# Reshaping a nanobody against a biotin carrier protein

The target is the biotin carboxyl carrier protein of acetyl-CoA carboxylase from Clostridia, the subunit that ferries biotin between the enzyme's active sites.

Target sequence: MNIKDIKALASVLQQADLTALDYSEGDMHIRLERNAPKLAAAVPQTLGEPVSLPAPVEEKNDFNNLSEVKSPMVGVFYAAPAPDAQPYVKVGDTVEKGQVICLIEAMKLMNDITAPVSGRIVDICAQDGAVLEYGQTIMKIV

The binder is a nanobody of 112 residues that starts out as: EVQLVESGGGLVQAGGSLRLSCVASGITSGLIWMAWYRQPPGNERDWVATIVNDTTYYADSVKGRFTVSRDNAKNTLYLQMNSLEPEDTATYYCWDHFDDIWGQGTLVTVSS

A model of the two together, with the target as the first chain:
């Protein structure tokens, strides 16, 4: 089992909101554990003990909301509606929510990918003809 | 066998209109992702317009003057060209994305 497979298992654990995953295949055994992020323990009956202070991880990212556009499927990325055509969007373009920003082809099915929010394209993370994985970031919008 | 056959080209005066047709045979995917290109005399082939699903896209040079449409019952892609200019003179080709094939082309000549 390579590191790539281990990363895939960890992603499943997180996406399924599980706290532990046991995997066994032949002689190989892997156990992954995840601590859920929690505030201090709650006392359900009586509030006699002090509520533990959550330790907020202060991240000094005072930024406008970055939105990532992610691929909903495995497929081929197309930035333009035809070869040699102008791309749907370029870095620096302003887009509106619902505007088509690229296409993903999967098994002769064409999927229009639309902007999830209005904003400005700050990064295009895929190239024309590239194969995308499920959940792969395609673009970033601020 | 997939084939695309363009028709409707001809000689037209500037300011005139033409409608091109591209009849597809043997296409099993439907007319889902198709485009029109043109090749001016002595120049490279340029993209003109695309239809993907039900959404249409146009090159800036033809936007507002050309309209692409399709009739799935007839397996035909259309290009309505209005307000033609001499610069629109070219051989026009249709293209199918899924089969990656081109038609033979139809010549449009726009005279002053």
């Amino acid at each position: 089992m390579n590191i790539k497979d281990i990363k895939a298992l960890a992603s499943v654990l997180q996406q399924a909101d599980l706290t532990a995953l046991d995997y066994s295949e032949g002689d190989m055994h892997i156990r992954l554990e995840r601590n859920a992020p929690k505030l201090a323990a709650a006392v359900p009956q009586t509030l006699g003990e002090p509520v533990s202070l959550p330790a907020p991880v202060e991240e000094k990212n005072d930024f406008n909301n970055l939105s990532e556009v992610k691929s909903p499927m495995v497929g081929v990325f197309y930035a333009a509606p035809a070869p040699d055509a102008q791309p749907y969007v370029k870095v620096g373009d302003t887009v509106e929510k619902g505007q088509v920003i690229c296409l993903i082809e999967a098994m002769k099915l064409m999927n229009d990918i639309t902007a999830p929010v209005s904003g400005r394209i700050v990064d295009i993370c895929a190239q024309d003809g590239a194969v995308l994985e499920y959940g792969q970031t395609i673009m970033k919008i601020v | 066998e997939v084939q695309l056959v363009e028709s409707g080209g001809g000689l037209v005066q500037a300011g005139g209109s033409l409608r091109l047709s591209c009849v597809a045979s043997g296409i099993t995917s439907g007319l889902i992702w198709m485009a029109w290109y043109r090749q001016p005399p002595g120049n490279e082939r340029d993209w003109v317009a695309t239809i993907v699903n039900d959404t249409t896209y146009y090159a800036d040079s033809v936007k507002g003057r050309f309209t692409v449409s399709r009739d799935n019952a007839k397996n035909t892609l259309y290009l309505q060209m209005n307000s033609l200019e001499p610069e629109d003179t070219a051989t026009y080709y249709c293209w199918d994305h899924f089969d990656d094939i081109w038609g033979q082309g139809t010549l449009v000549t726009v005279s002053s």

Residues are numbered sequentially along each chain, without an antibody numbering scheme. Every structure here is computed, and every verdict on binding is a prediction from a modelled interface, with no measurement behind it.

The site on the target spans strands and loops. The strands offer a hydrophobic patch of Tyr78, Leu103, Leu109 and Met110, along with the acidic Glu105 and Asp112. Lys108 sits in a neighbouring loop, and another loop presents a run of alanines and prolines from Ala80 to Pro83. Each trial makes one or two swaps in the incumbent, the best binder so far, and is judged against it.

Trial 1. N53S shortens the binder's Asn53, a CDR2 residue that only grazes the target's Met110. Predicted binding after the swap is essentially unchanged, so the starting design remains the incumbent. Serine grazes Met110 too, while the binder's His97 loses its hydrogen bond to the target's Glu105. One small polar residue seems to serve about as well as another here.

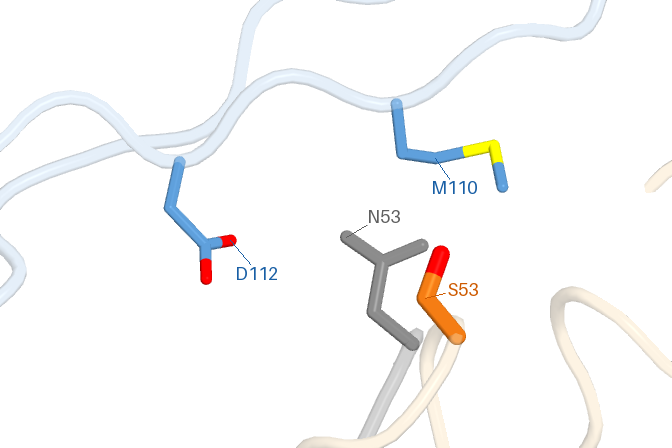
N53S beside the target's Met110 and Asp112, with the old side chain in gray, the new one in orange and target residues in blue. The close-ups each come from a single predicted structure, whose polar contacts are dashed; the description keeps to bonds found in a majority of the models.

Trial 2. N53F puts an aromatic ring in place of the same asparagine, at the fringe of the target's Met110. This variant is predicted to bind far more weakly than the incumbent. It cannot be placed on the target with confidence, so there are no new contacts to inspect. Since serine is tolerated, the ring may be too bulky or too greasy for this spot.

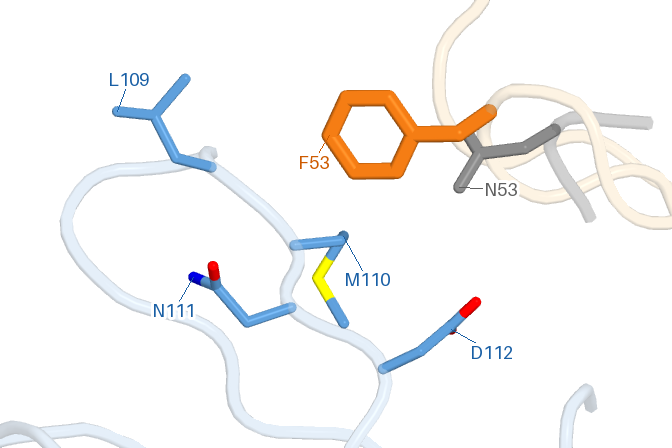
N53F with the target's Leu109, Met110, Asn111 and Asp112.

Trial 3. F98I replaces Phe98 in the binder's CDR3, which rests against the target's Glu105, Lys108 and Met110. The swap is predicted to be unfavorable for binding, and no reliable pose emerges. A flat ring can lie across the carbon stretches of all three long side chains, which a branched isoleucine probably does less well.

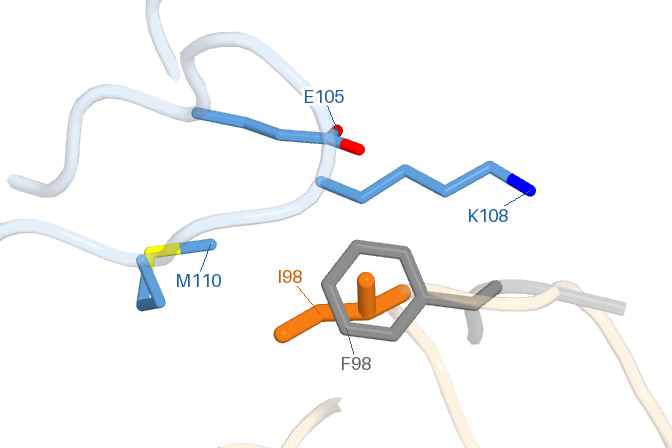
F98I with the target's Glu105, Lys108 and Met110.

Trial 4. N53H and T55I change two CDR2 residues, Asn53 and Thr55, which brush the target's Met110 and Asp112 respectively. Predicted binding after the pair is reduced, and the pose is uncertain. A ring at position 53 or a hydrophobic group beside an aspartate could each be costly, but this trial cannot separate them.

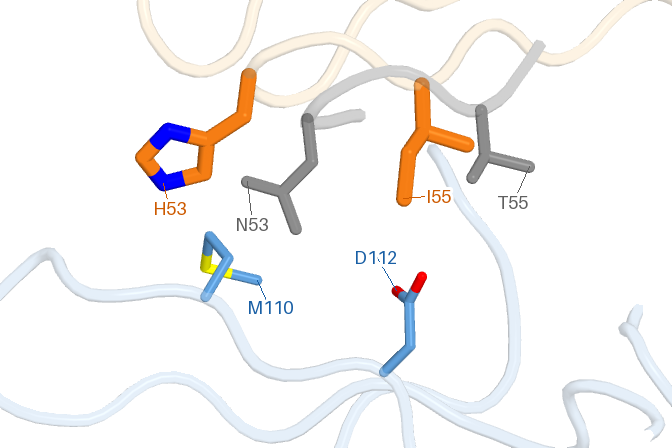
N53H and T55I with the target's Met110 and Asp112.

Trial 5. I32M alters Ile32 in CDR1, which only just reaches the target's Met110. The variant's modelled binding is stronger than the incumbent's, and the swap is carried forward. The binder's Met32 and Asn53 both settle against Met110. Meanwhile its Trp47 loses contact with the target's Pro81 and Ala82, and its Thr50 drops a hydrogen bond to the Pro81 backbone. The longer, flexible methionine apparently covers the hydrophobic patch well enough to outweigh those losses.

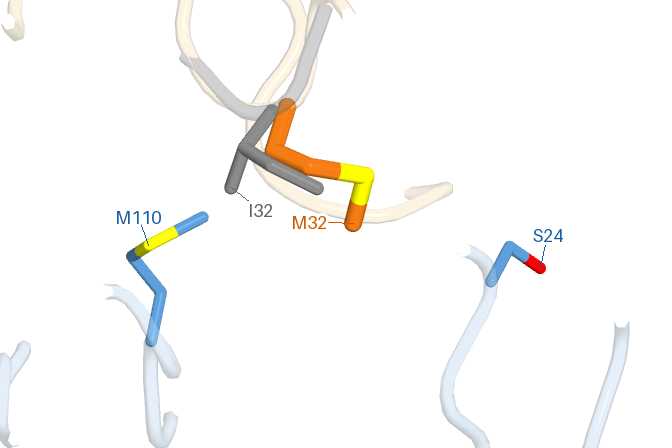
I32M with the target's Ser24 and Met110, the old binder laid onto the new pose.

Trial 6. V52A trims Val52 in CDR2, which nestles against the target's Leu103 and Met110. The swap is computed to be unfavorable for binding. Alanine only skims Leu103, and although the binder's Trp47 and Thr50 regain the loop contacts they just lost, that does not compensate. Valine's two methyl groups probably fill space that alanine leaves empty.

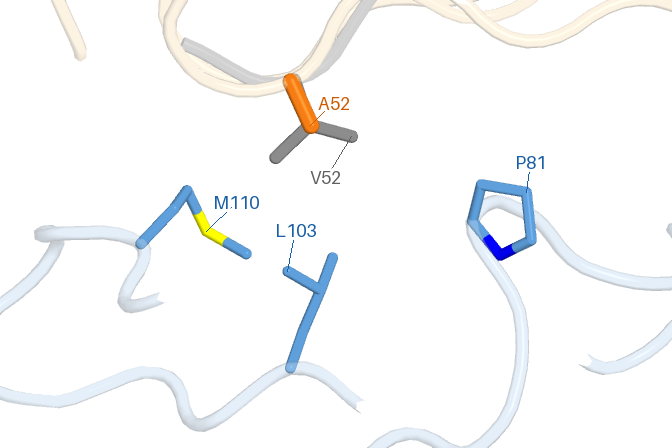
V52A with the target's Pro81, Leu103 and Met110.

Trial 7. T50Y enlarges Thr50 in CDR2, which sits against the target's Pro81. Predicted binding after this swap is sharply reduced, and the model finds no convincing pose. The target's loop likely comes too close here to leave room for a tyrosine.

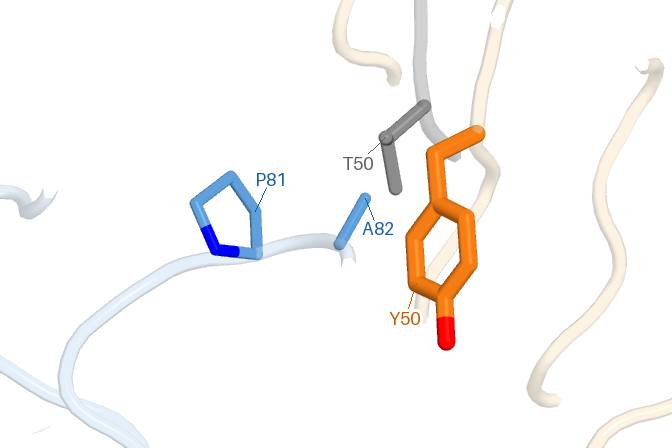
T50Y with the target's Pro81 and Ala82.

Trial 8. T50L and F98M replace the binder's Thr50, on the target's Pro81, and its Phe98, on the target's Glu105, Lys108 and Met110. The double variant is expected to bind far more weakly than the incumbent. Its placement is unresolved. Crowding at position 50 and loss of the ring at 98 would both fit the earlier trials, though their shares are unknown.

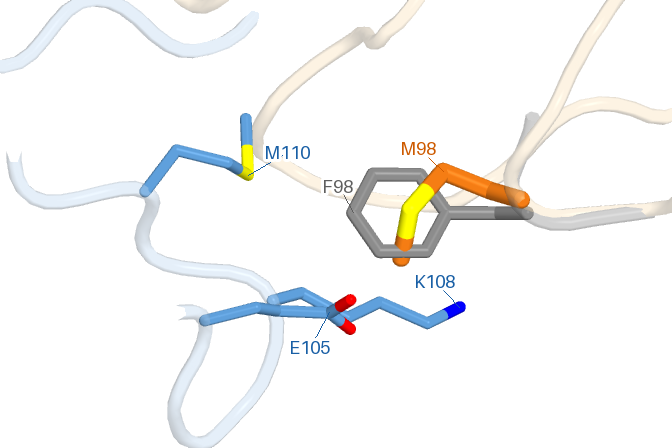
F98M with the target's Glu105, Lys108 and Met110, the variant laid onto the earlier design's pose.

Trial 9. W33F and Y57W resize two aromatic residues. Trp33 in CDR1 touches the target's Tyr78, Pro81, Leu103 and Met110 and hydrogen-bonds to the Pro81 backbone, while Tyr57 in CDR2 leans on the target's Pro81 and Tyr88. The pair is predicted to be unfavorable for binding. Trp57 keeps both partners, but Phe33 retains only Pro81 and Met110 and cannot donate the hydrogen bond. The binder's Trp47 and Thr50 regain contacts with Pro81, and its Thr28 loses a hydrogen bond to the target's Lys108. The smaller footprint at 33 is a plausible cause, though it is not tested alone.

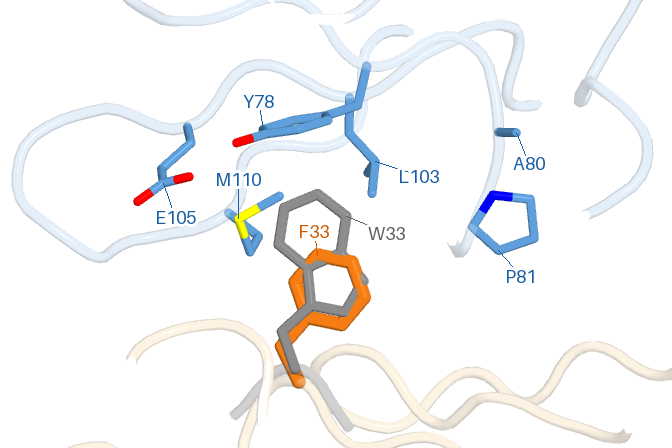
W33F with the target's Tyr78, Ala80, Pro81, Leu103, Glu105 and Met110.

Trial 10. W33R and T55N replace the binder's Trp33, which bridges the target's hydrophobic patch and Pro81, and its Thr55, which lightly touches the target's Asp112. Predicted binding after the two swaps is improved, and both join the incumbent. Arg33 still lies against the target's Tyr78, Leu103 and Met110, and hydrogen-bonds to the backbone of both Ala80 and Pro81. The binder's Asn55 and Asn53 each form a hydrogen bond to Asp112. Its Thr50 and Val52 gain contacts with the target's loop, while Val52 and Asn53 ease off Met110 and the bond from its Thr28 to the target's Lys108 disappears. Arginine's hydrocarbon stem and polar tip seem suited to a greasy patch beside backbone carbonyls, but the gain could come from either swap or both.

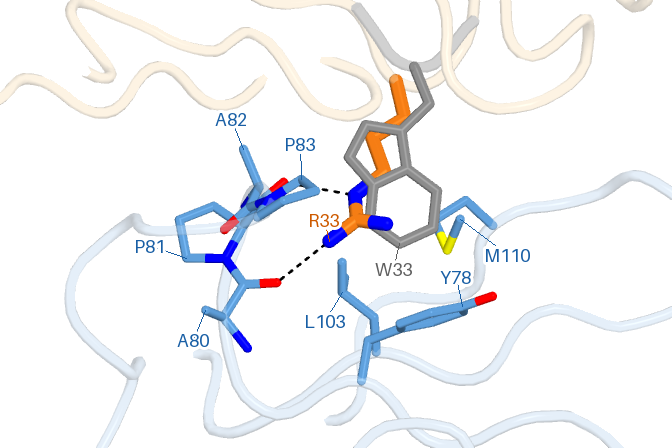
W33R with the target's Tyr78, Ala80 through Pro83, Leu103 and Met110.

Trial 11. Y57F removes just the hydroxyl from the binder's Tyr57, which contacts the target's Pro81 and Tyr88. This variant's computed binding is weaker than the incumbent's. Phe57 keeps both contacts. Elsewhere, the binder's Ser29 meets the target's Lys108, and the binder's His97 leaves the target's Met110. The hydroxyl appears to matter, but the contacts do not show why.

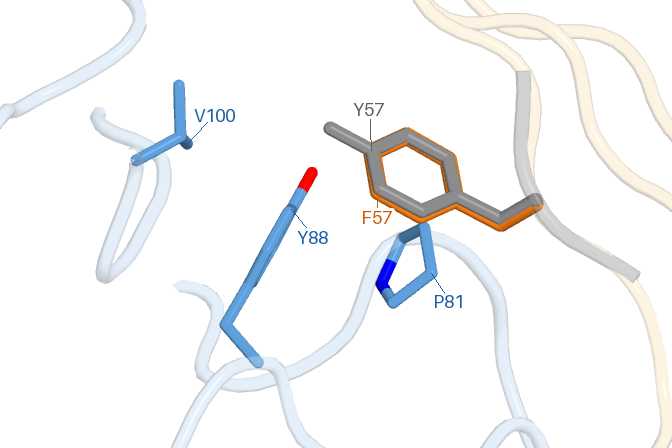
Y57F with the target's Pro81, Tyr88 and Val100.

Trial 12. D99E lengthens Asp99 in CDR3, which has no consistent contact with the target. The swap is predicted to be favorable for binding and is kept. Glu99 makes no lasting contact either, although the binder's Met32 now reaches the target's Leu109. An indirect effect on loop shape is possible, but no direct contact explains the gain.

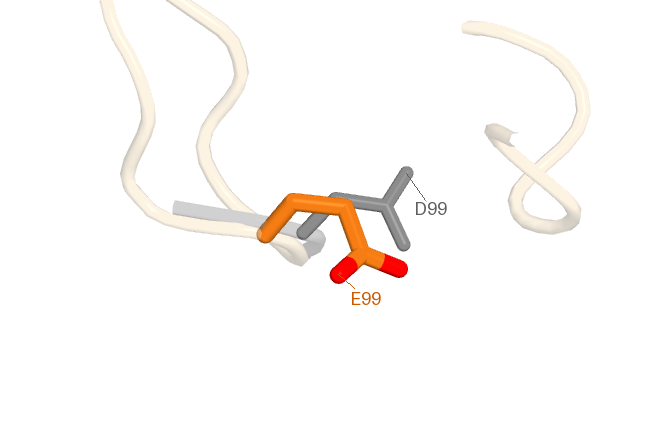
D99E, with no target residue close enough to be drawn.

Trial 13. R33H and Y57S shorten the binder's Arg33, which spans the target's hydrophobic patch and loop backbone, and its Tyr57, on the target's Pro81 and Tyr88. Modelled binding after these swaps is reduced. His33 keeps only the Met110 contact and the hydrogen bond to Pro81, and Ser57 touches only Pro81. Among other shifts, the binder's Asp60 gains a hydrogen bond to the target's Gln86, while the binder's Met32 and Phe98 lose the target's Leu109 and Met110 respectively. Either or both of the new side chains may simply lack the reach.

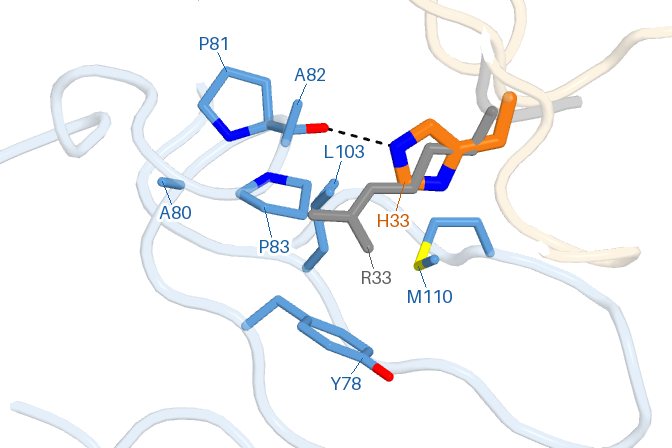
R33H with the target's Tyr78, Ala80 through Pro83, Leu103 and Met110.

Trial 14. V52W puts the largest side chain in place of the binder's Val52, now tucked against the target's Pro81 and Leu103. The variant is predicted to bind far more weakly than the incumbent, and yields no trustworthy pose. Together with the alanine result, this suggests a snug space that alanine underfills and tryptophan overfills.

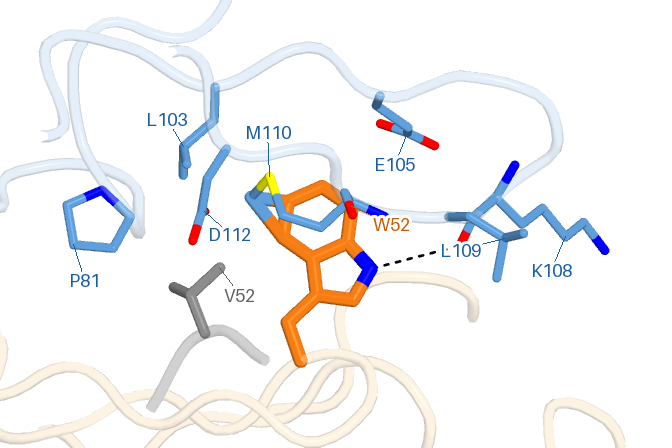
V52W with target residues including Pro81, Leu103, Met110 and Asp112.

Trial 15. Y57W and F98I change the binder's Tyr57, on the target's Pro81 and Tyr88, and its Phe98, which now covers the target's Glu105, Lys108, Leu109 and Met110. The pair is computed to be strongly unfavorable for binding, with no dependable pose. F98I already fares worse alone in an earlier design, so it is a likely contributor, and Trp57 may add to the cost.

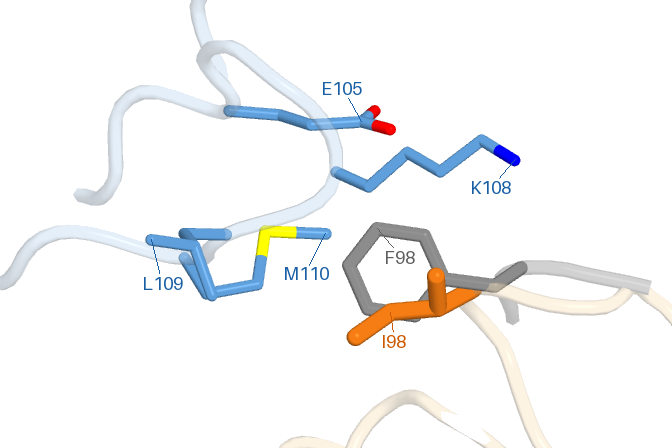
F98I with the target's Glu105, Lys108, Leu109 and Met110.

Trial 16. W95L and F98W both fall in CDR3, where Trp95 lies against the target's Pro83 and Phe98 against the target's Glu105 and Lys108 through Met110. Predicted binding after the pair is greatly reduced, and the binder has no well-defined position. Leucine gives up a ring against proline, often a favorable pairing, and tryptophan may be too large at 98. Either could be responsible.

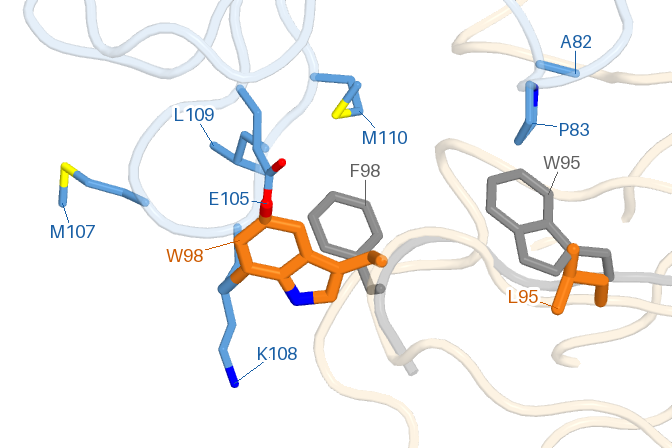
F98W and W95L with the target's Ala82, Pro83, Glu105 and Met107 through Met110.

The best design overall is the incumbent from trial 12, carrying I32M, W33R, T55N and D99E. Its predicted binding is far better than the starting design's, and its interface is modelled with confidence.

Final sequence: EVQLVESGGGLVQAGGSLRLSCVASGITSGLMRMAWYRQPPGNERDWVATIVNDNTYYADSVKGRFTVSRDNAKNTLYLQMNSLEPEDTATYYCWDHFEDIWGQGTLVTVSS

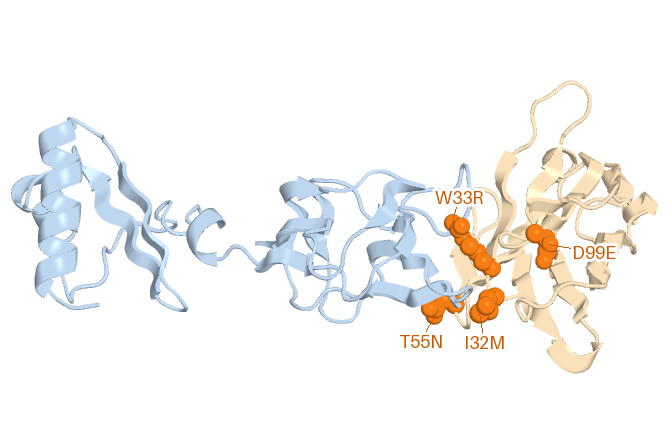
The final complex, with the target in pale blue, the binder in pale orange and the side chains that differ from the start as orange spheres.

So what does this target want? The predictions favor a binder that covers the hydrophobic strand patch while gripping the backbone of the adjacent loop. The binder's Arg33 does both, though it is tested only alongside Asn55, which joins Asn53 in hydrogen-bonding to the target's Asp112. Over the strands, the models prefer a flexible methionine at binder position 32, a compact valine at 52 and a phenylalanine at 98, with His97 bonding to the target's Glu105. Along the loop, they favor a small threonine at binder position 50 and a tyrosine, hydroxyl included, at 57, while the binder's Tyr37 and Trp95 hold the target's Pro83. Glutamate is preferred to aspartate at 99 for reasons that remain unclear.

The predictions argue against large rings at binder positions 50, 52 and 53, trimming Val52, and trading Phe98 for an aliphatic residue. Shorter rings at 33 also look unpromising, though that evidence comes only from paired swaps.